# Substitutions in a nanobody against archaeal prefoldin subunit beta

Target, archaeal prefoldin subunit beta: MTINLDGLSEAQKNKILNLQNLQQSYDIINAQKNQTESLLRETEFVIEELEKINPDDTVYKSIGGILIKSEKNKLLDEKKSLKVTLEMRKKTLDQKKTRLENQVKTLSNSIQTDLQNKTG

Starting nanobody, numbered sequentially rather than by an antibody scheme: QVQLQESGGGLVQPGGSLRLSCAASGFSFSVYAMSWVRQAPEKGLEWVSTISPFGDTTYYKDSVKGRFTVSRDNAKNTLYLQMNSLKPEDAAQYYCARVGFSNRGGLKIVFGLRGQGTQVTVSS

Structure prediction before any mutation:
Amino acid sequence: MTINLDGLSEAQKNKILNLQNLQQSYDIINAQKNQTESLLRETEFVIEELEKINPDDTVYKSIGGILIKSEKNKLLDEKKSLKVTLEMRKKTLDQKKTRLENQVKTLSNSIQTDLQNKTG
Amino acid sequence: QVQLQESGGGLVQPGGSLRLSCAASGFSFSVYAMSWVRQAPEKGLEWVSTISPFGDTTYYKDSVKGRFTVSRDNAKNTLYLQMNSLKPEDAAQYYCARVGFSNRGGLKIVFGLRGQGTQVTVSS
């Protein structure tokens, strides 16, 4: 089933194409947010486990699938720094997500008004 | 993988009620307008209702206004159709559809992404 939109102006057709672009951007931002949240949960778990061990315990860092000996306090500092970075990234992605949601809402309502005026 | 799955159909008597559900996955449900369309035997697809992406505006075919209510729960990625005061002419396979646009051969509204449907039968 399709509904023909040949009666719309070029400006109205551009609104529809812009809506598709906004929807695609939202999918990308949402995927990036999900990835960031997953990394953040992993980082938080590693910090929690590192805090449980003794400073003298042997720890390893994985680099490209190879385990390199490291030190608890060095890894803990690195992971805490990563956590701050991921939290900032999550906040930025949340703000972009909200902005895109508002743009989709506004543009969708405008398009729907145009379509009702053309089809009655 | 984008999927839509309808449920909640059944057999009712004239004047009865049904609530249809549509579970959506594989896309950002909240930013797409969603529609219910239906198909009776040996008839084409007929538009029934549309709801805006965030649910603030609803639209209905004239013959169902006041009897049907479309809604959505974006937290659950689910679209609903509450059907009251059902009539024999409402009997059809009901489909949940994501509203799309195609520019192939001119700009069009398309309902190509839809589920398998759920059957609504109205008989005394």

All structures and effects on binding described here were computational predictions, not measurements.

## Y32A

With Y32A, predicted binding deteriorated sharply versus the starting design, the first parent. This CDR1 tyrosine had rested against target Q23, and with alanine there the nanobody could not be placed reliably. The ring probably provided support that a methyl group could not.

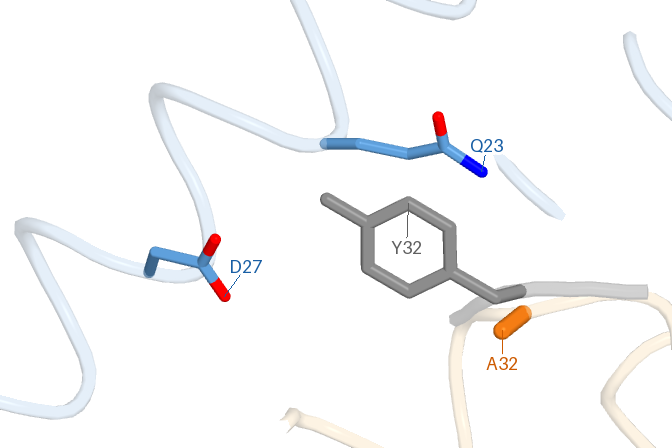
Y32A beside target Q23 and D27, with the old side chain in gray, the new one in orange and target residues in blue. These views use one predicted model apiece and draw its polar contacts as dashes; the text counts only contacts that most of the models share.

## S52N

Once S52N was introduced, the modelled interaction persisted much as before. The CDR2 serine had no consistent target contact, and the longer asparagine only grazed target N109 and Q112, apparently too lightly to matter. The parent was kept.

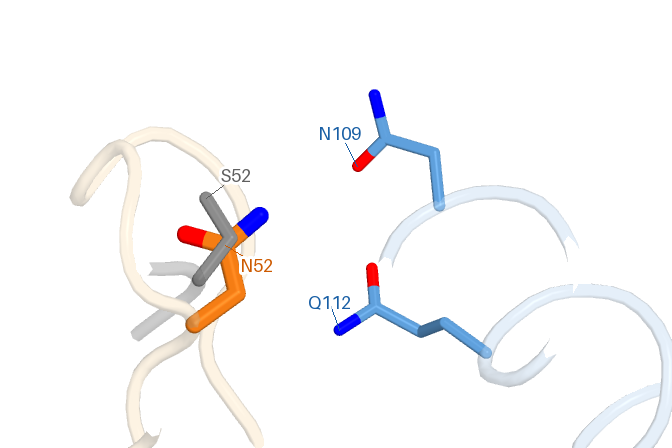
S52N near target N109 and Q112.

## F101N

The predicted change for F101N was a large decrease in binding. In CDR3, F101 had packed against target L5, I16 and Q20 while its backbone hydrogen-bonded to Q20. The variant had no dependable bound arrangement, suggesting that a small polar amide was a poor match for this largely hydrophobic patch.

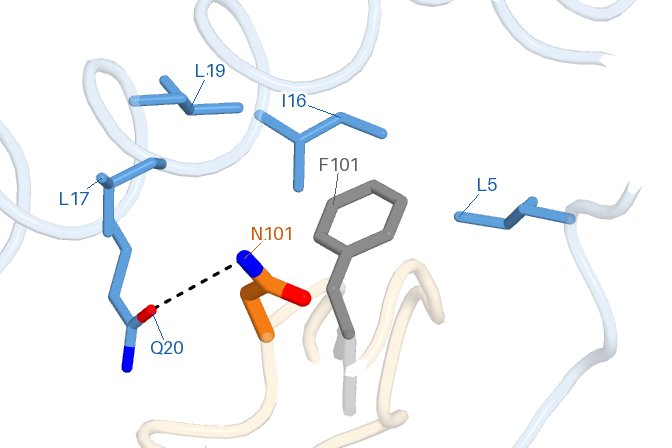
F101N among target L5, I16, L17, L19 and Q20.

## F54Y/V110N

Computed binding fell far below the parent's with F54Y/V110N. F54 in CDR2 had lain against target E101, V104 and K105, and V110 in CDR3 against target T2. No convincing complex emerged. Both substitutions added polarity at packing sites, and either could have been responsible.

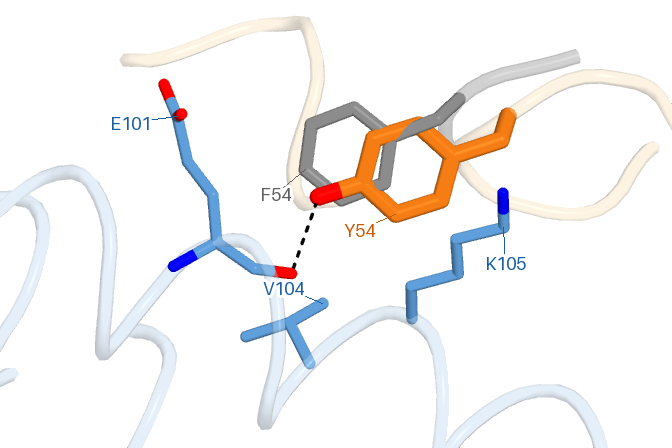
F54Y beside target E101, V104 and K105.

## P53M/F111L

With P53M/F111L in place, the predicted interaction was about as strong as before. M53 in CDR2 touched target V104 and S108, as proline had. In CDR3, L111 kept target M1 and added a backbone hydrogen bond to it, but lost target I3.

Elsewhere, binder S28, Y32 and N103 gained contacts with target N30, D27 and L17, respectively, while binder L45, F54 and Y59 lost target M1, E101 and Q112. The changes may have cancelled out, and neither substitution was kept.

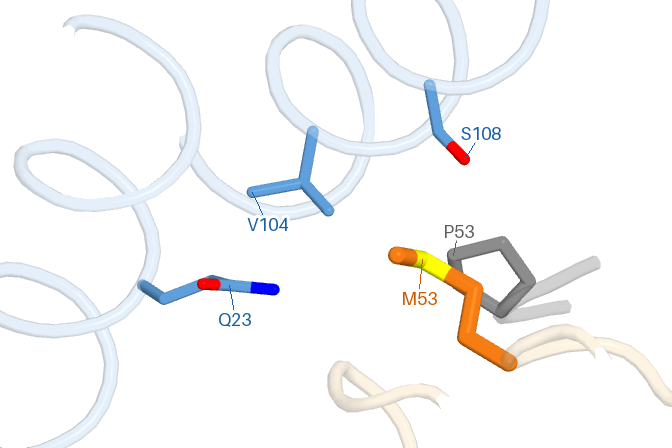
P53M near target Q23, V104 and S108.

## V31N/F54Y

For V31N/F54Y, the prediction was a steep drop in binding. V31 in CDR1 had packed against target Y26 and V104, with a backbone hydrogen bond to target Q23. The variant found no reliable placement. Asparagine may have suited that surface poorly, although F54Y, now shared by two failed designs, was also a suspect.

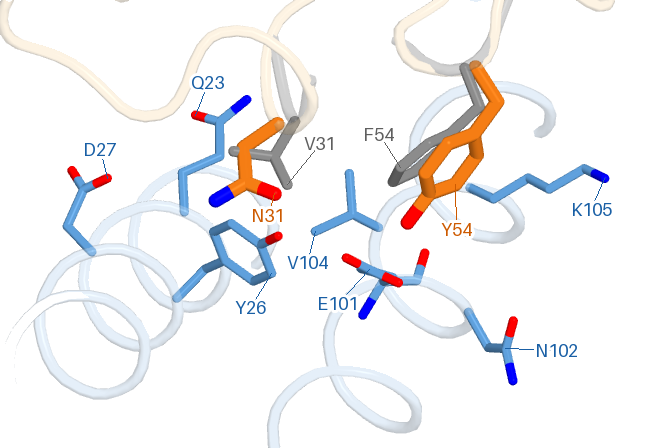
V31N/F54Y laid onto the parent's pose, with target residues including Q23, Y26, E101, V104 and K105.

## D56S

D56S improved predicted binding over the parent. The CDR2 aspartate had formed a salt bridge with target K105, whereas serine merely brushed target N109, so the contacts did not explain the gain. One possibility is that the bridge did not repay the cost of stripping water from a charged group. This design became the parent.

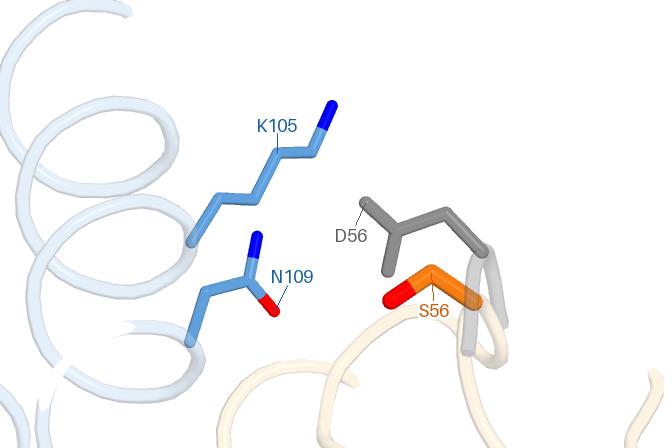
D56S near target K105 and N109.

## V31I/S102I

After V31I/S102I, the modelled interaction remained about level. I31 reproduced valine's packing against target Q23, Y26 and V104 and its backbone hydrogen bond to Q23. CDR3 position 102 made no lasting target contact as either residue. The added hydrophobic bulk found no new partner, and the parent stayed.

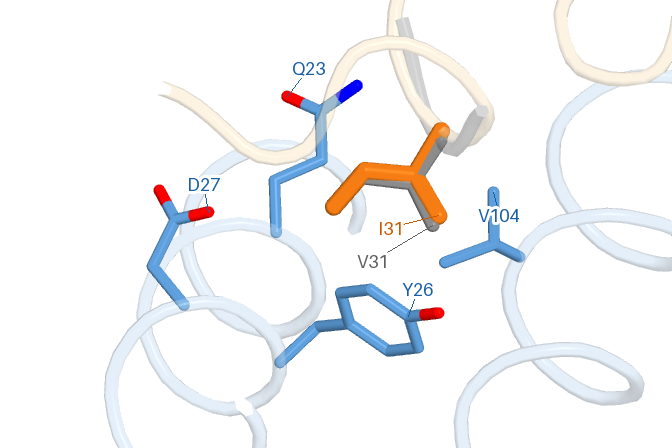
V31I beside target Q23, Y26, D27 and V104.

## V31T/F111R

The computed effect of V31T/F111R was a large loss of binding, with no trustworthy bound structure. Threonine put a hydroxyl where valine had met target Q23, Y26 and V104, and arginine put a charge where phenylalanine had covered target M1. Either could have disrupted nonpolar packing.

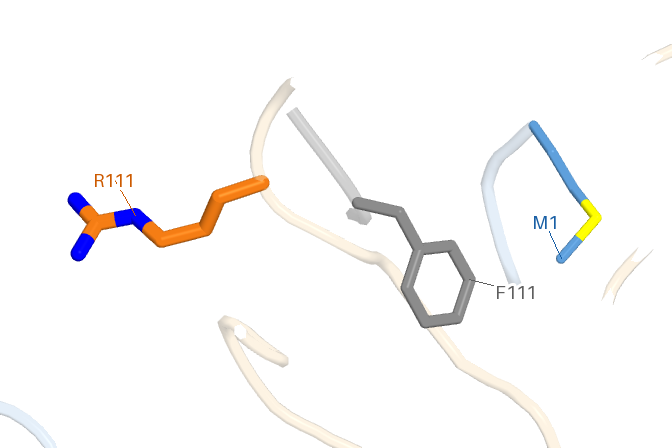
F111R laid onto the parent's pose beside target M1.

## S28D/F54Y

Predicted binding deteriorated greatly with S28D/F54Y, and the nanobody's position became uncertain. S28 in CDR1 had touched target Y26 and hydrogen-bonded to target D27, which an aspartate might repel. F54Y again added a hydroxyl to the ring that had met target E101, V104 and K105. Every design carrying it had fared badly, but none tested it alone.

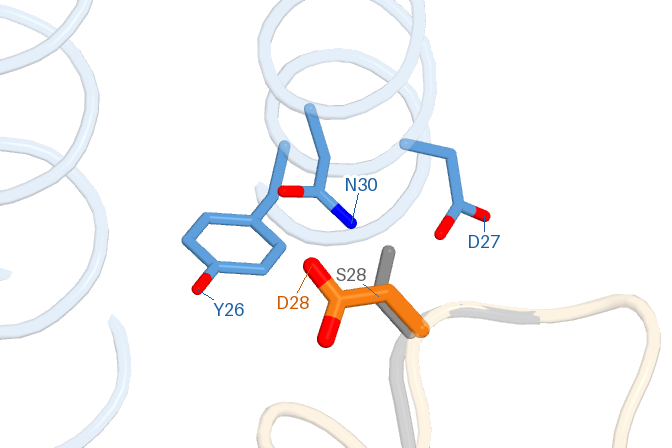
S28D laid onto the parent's pose near target Y26, D27 and N30.

## F111P

Once F111P was introduced, the modelled interaction weakened severely, leaving no credible complex. Proline removed the ring that had packed against target M1, and it also restricts the backbone and lacks an amide hydrogen. Since leucine had been tolerated alongside P53M, the position seemed to need hydrophobic reach or an ordinary backbone more than aromaticity.

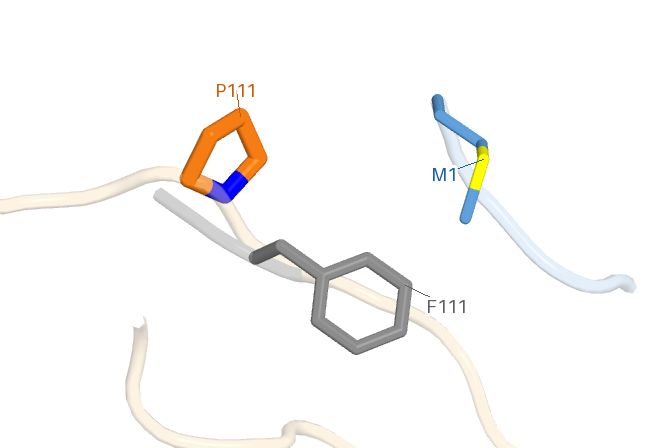
F111P laid onto the parent's pose beside target M1.

## S30H/V31I

The predicted change for S30H/V31I was an increase in binding. In CDR1, S30 had only skimmed target Y26, but histidine packed against it and hydrogen-bonded to both Y26 and target E101. I31 kept target Q23 and Y26 while losing V104. Binder T57 gained a hydrogen bond to target Q112, and binder P53 and Y59 lost target V104 and Q112, respectively.

Histidine, whose ring can both pack and hydrogen-bond, was the likelier contributor because V31I had changed little alongside S102I, but it was not tested alone. Both substitutions were carried forward.

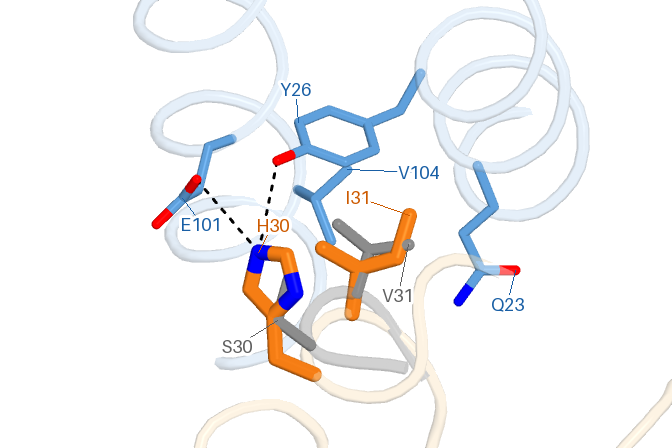
S30H/V31I among target Q23, Y26, E101 and V104.

## F54W/L107P

With F54W/L107P, computed binding declined versus the new parent. W54 retained the contacts with target E101, V104 and K105. In CDR3, P107 kept the backbone hydrogen bond to target L5 and the packing against L5 and K13, but lost target I16 and L17. Binder F111 gained a backbone hydrogen bond to target M1. The lost hydrophobic packing was a plausible cause, though tryptophan may also have carried a cost.

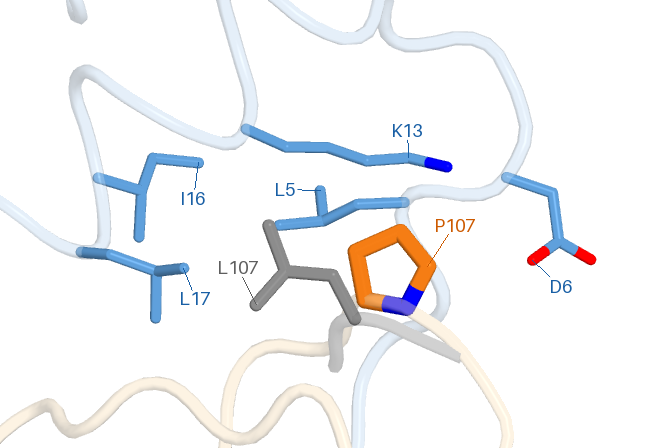
L107P near target L5, D6, K13, I16 and L17.

## N103R

After N103R, the predicted interaction persisted essentially unaltered. The CDR3 asparagine had scarcely reached target L17, while the longer arginine lay against it. That extra contact from a flexible, charged side chain apparently added little, and it was not kept.

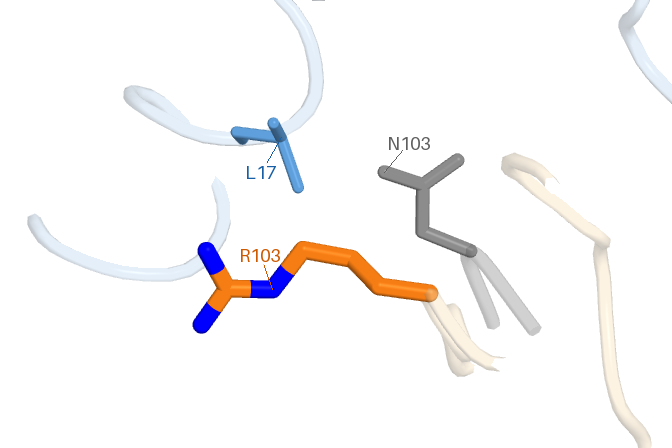
N103R beside target L17.

## F54T/G106L

F54T/G106L brought a large decrease in expected binding and no well-defined complex. Threonine was probably too small to replace the ring against target E101, V104 and K105. G106 had no regular target contact, but glycine allows backbone shapes that leucine disfavors, so CDR3 could also have been distorted.

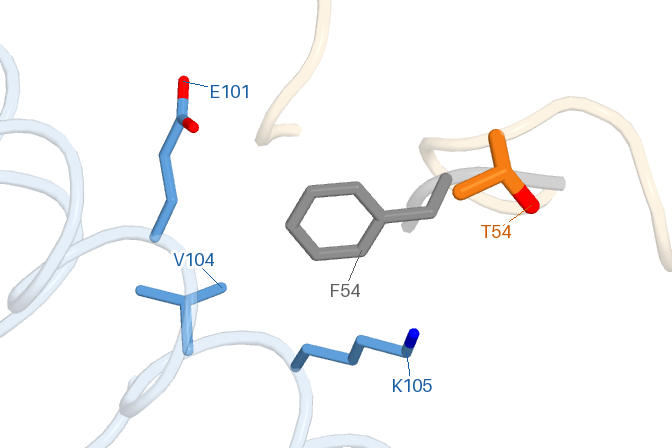
F54T beside target E101, V104 and K105.

## F101I/I109F

Predicted binding improved over the parent with F101I/I109F. I101 kept the packing against target I16 and Q20 and the backbone hydrogen bond to Q20, but gave up L5. Also in CDR3, F109 preserved isoleucine's backbone hydrogen bond to target I3 and its packing against I3 and L5, and additionally reached target I16 and L115.

Binder V37 gained contact with target M1, binder S52 with target Q112, and binder S56 a hydrogen bond to target N109, while binder S28 lost its backbone hydrogen bond to target D27. Relocating the ring may have filled the hydrophobic patch more fully. The pair entered the parent together.

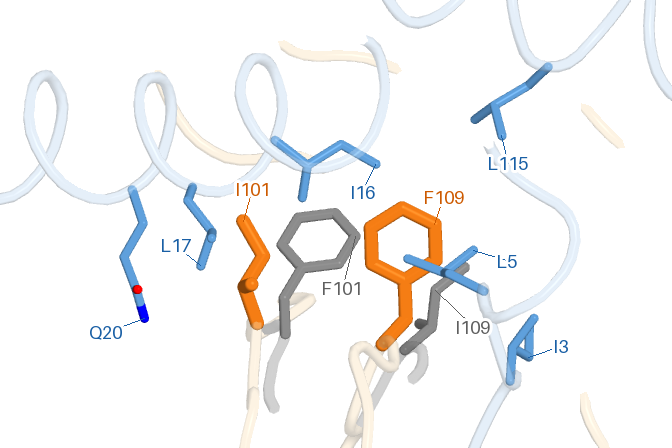
F101I/I109F among target I3, L5, I16, L17, Q20 and L115.

## I101Q/K108Y

Once I101Q/K108Y was introduced, the modelled interaction weakened drastically, and no binding position could be assigned with confidence. I101 had packed against target I16 and Q20, and K108 in CDR3 against target T2. A polar amide at 101 echoed F101N, although an effect of the tyrosine could not be excluded.

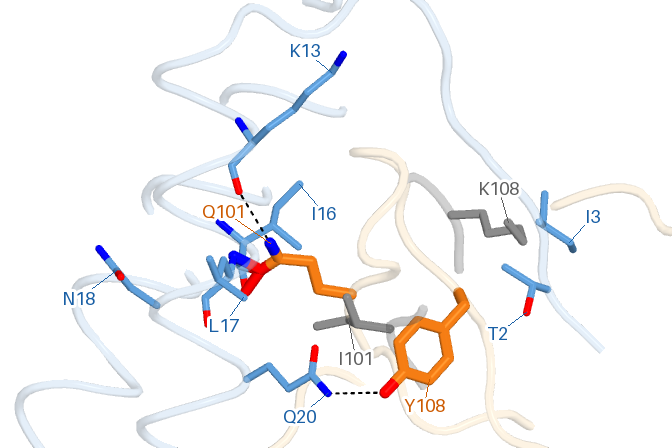
I101Q/K108Y laid onto the parent's pose, with target residues including T2, I16 and Q20.

## L107G

For L107G, the prediction was a large fall in binding. Leucine had packed against target L5, K13, I16 and L17 and paired its backbone with L5. Glycine kept only a faint touch on L5. Framework V37 and L45 also lost target M1, and framework W47 lost target I3, though binder S28 regained its backbone hydrogen bond to target D27. The leucine probably helped hold the target's N-terminal segment against the nanobody.

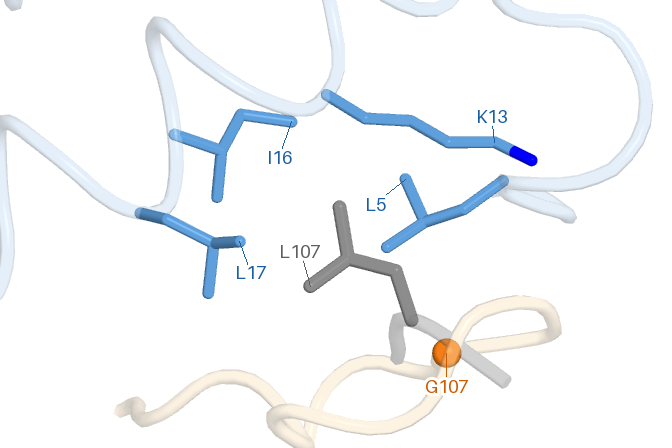
L107G near target L5, K13, I16 and L17.

## The final design: S30H/V31I/D56S/F101I/I109F

The best design was predicted to bind far better than the starting nanobody, with a confidently modelled interface.

Final sequence: QVQLQESGGGLVQPGGSLRLSCAASGFSFHIYAMSWVRQAPEKGLEWVSTISPFGSTTYYKDSVKGRFTVSRDNAKNTLYLQMNSLKPEDAAQYYCARVGISNRGGLKFVFGLRGQGTQVTVSS

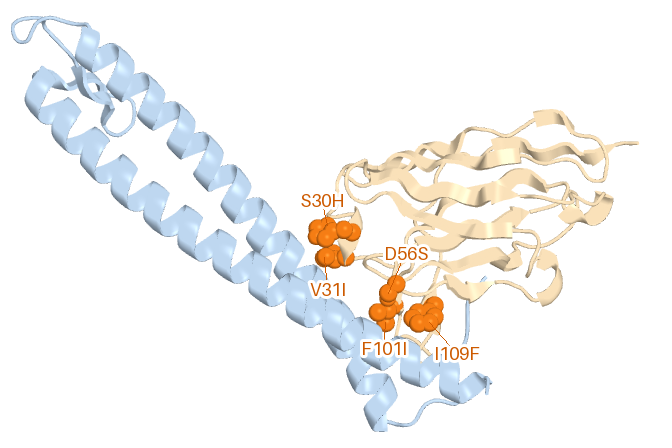
The final complex, with the target in pale blue, the binder in pale orange and side chains that differ from the start as orange spheres.

## What this target wants from a binder

The predictions favored a hydrophobic CDR3 against the target's N-terminal segment and the helix around its I16. Binder L107 and F109 combined side-chain packing with backbone hydrogen bonds to target L5 and I3. Isoleucine at binder position 101 worked best with phenylalanine at 109, and position 111 suited a large nonpolar residue, covering target M1 alongside framework V37, L45 and W47.

Along the helices, the predictions favored rings and neutral hydrogen-bonding groups. In CDR1, that meant S28, H30, I31 and Y32 around target Q23, Y26, D27 and E101. In CDR2, it meant F54 against target E101, V104 and K105, with small polar residues at 52, 56 and 57 facing target N109 and Q112.

On the binder, the predictions argued against stripping Y32 or L107 of their side chains, and against a polar amide at 101, proline at 111 or aspartate at 56. With less certainty, because the evidence came from paired substitutions, they also disfavored replacing F54, making position 31 polar, or placing a charge at 28 or 111.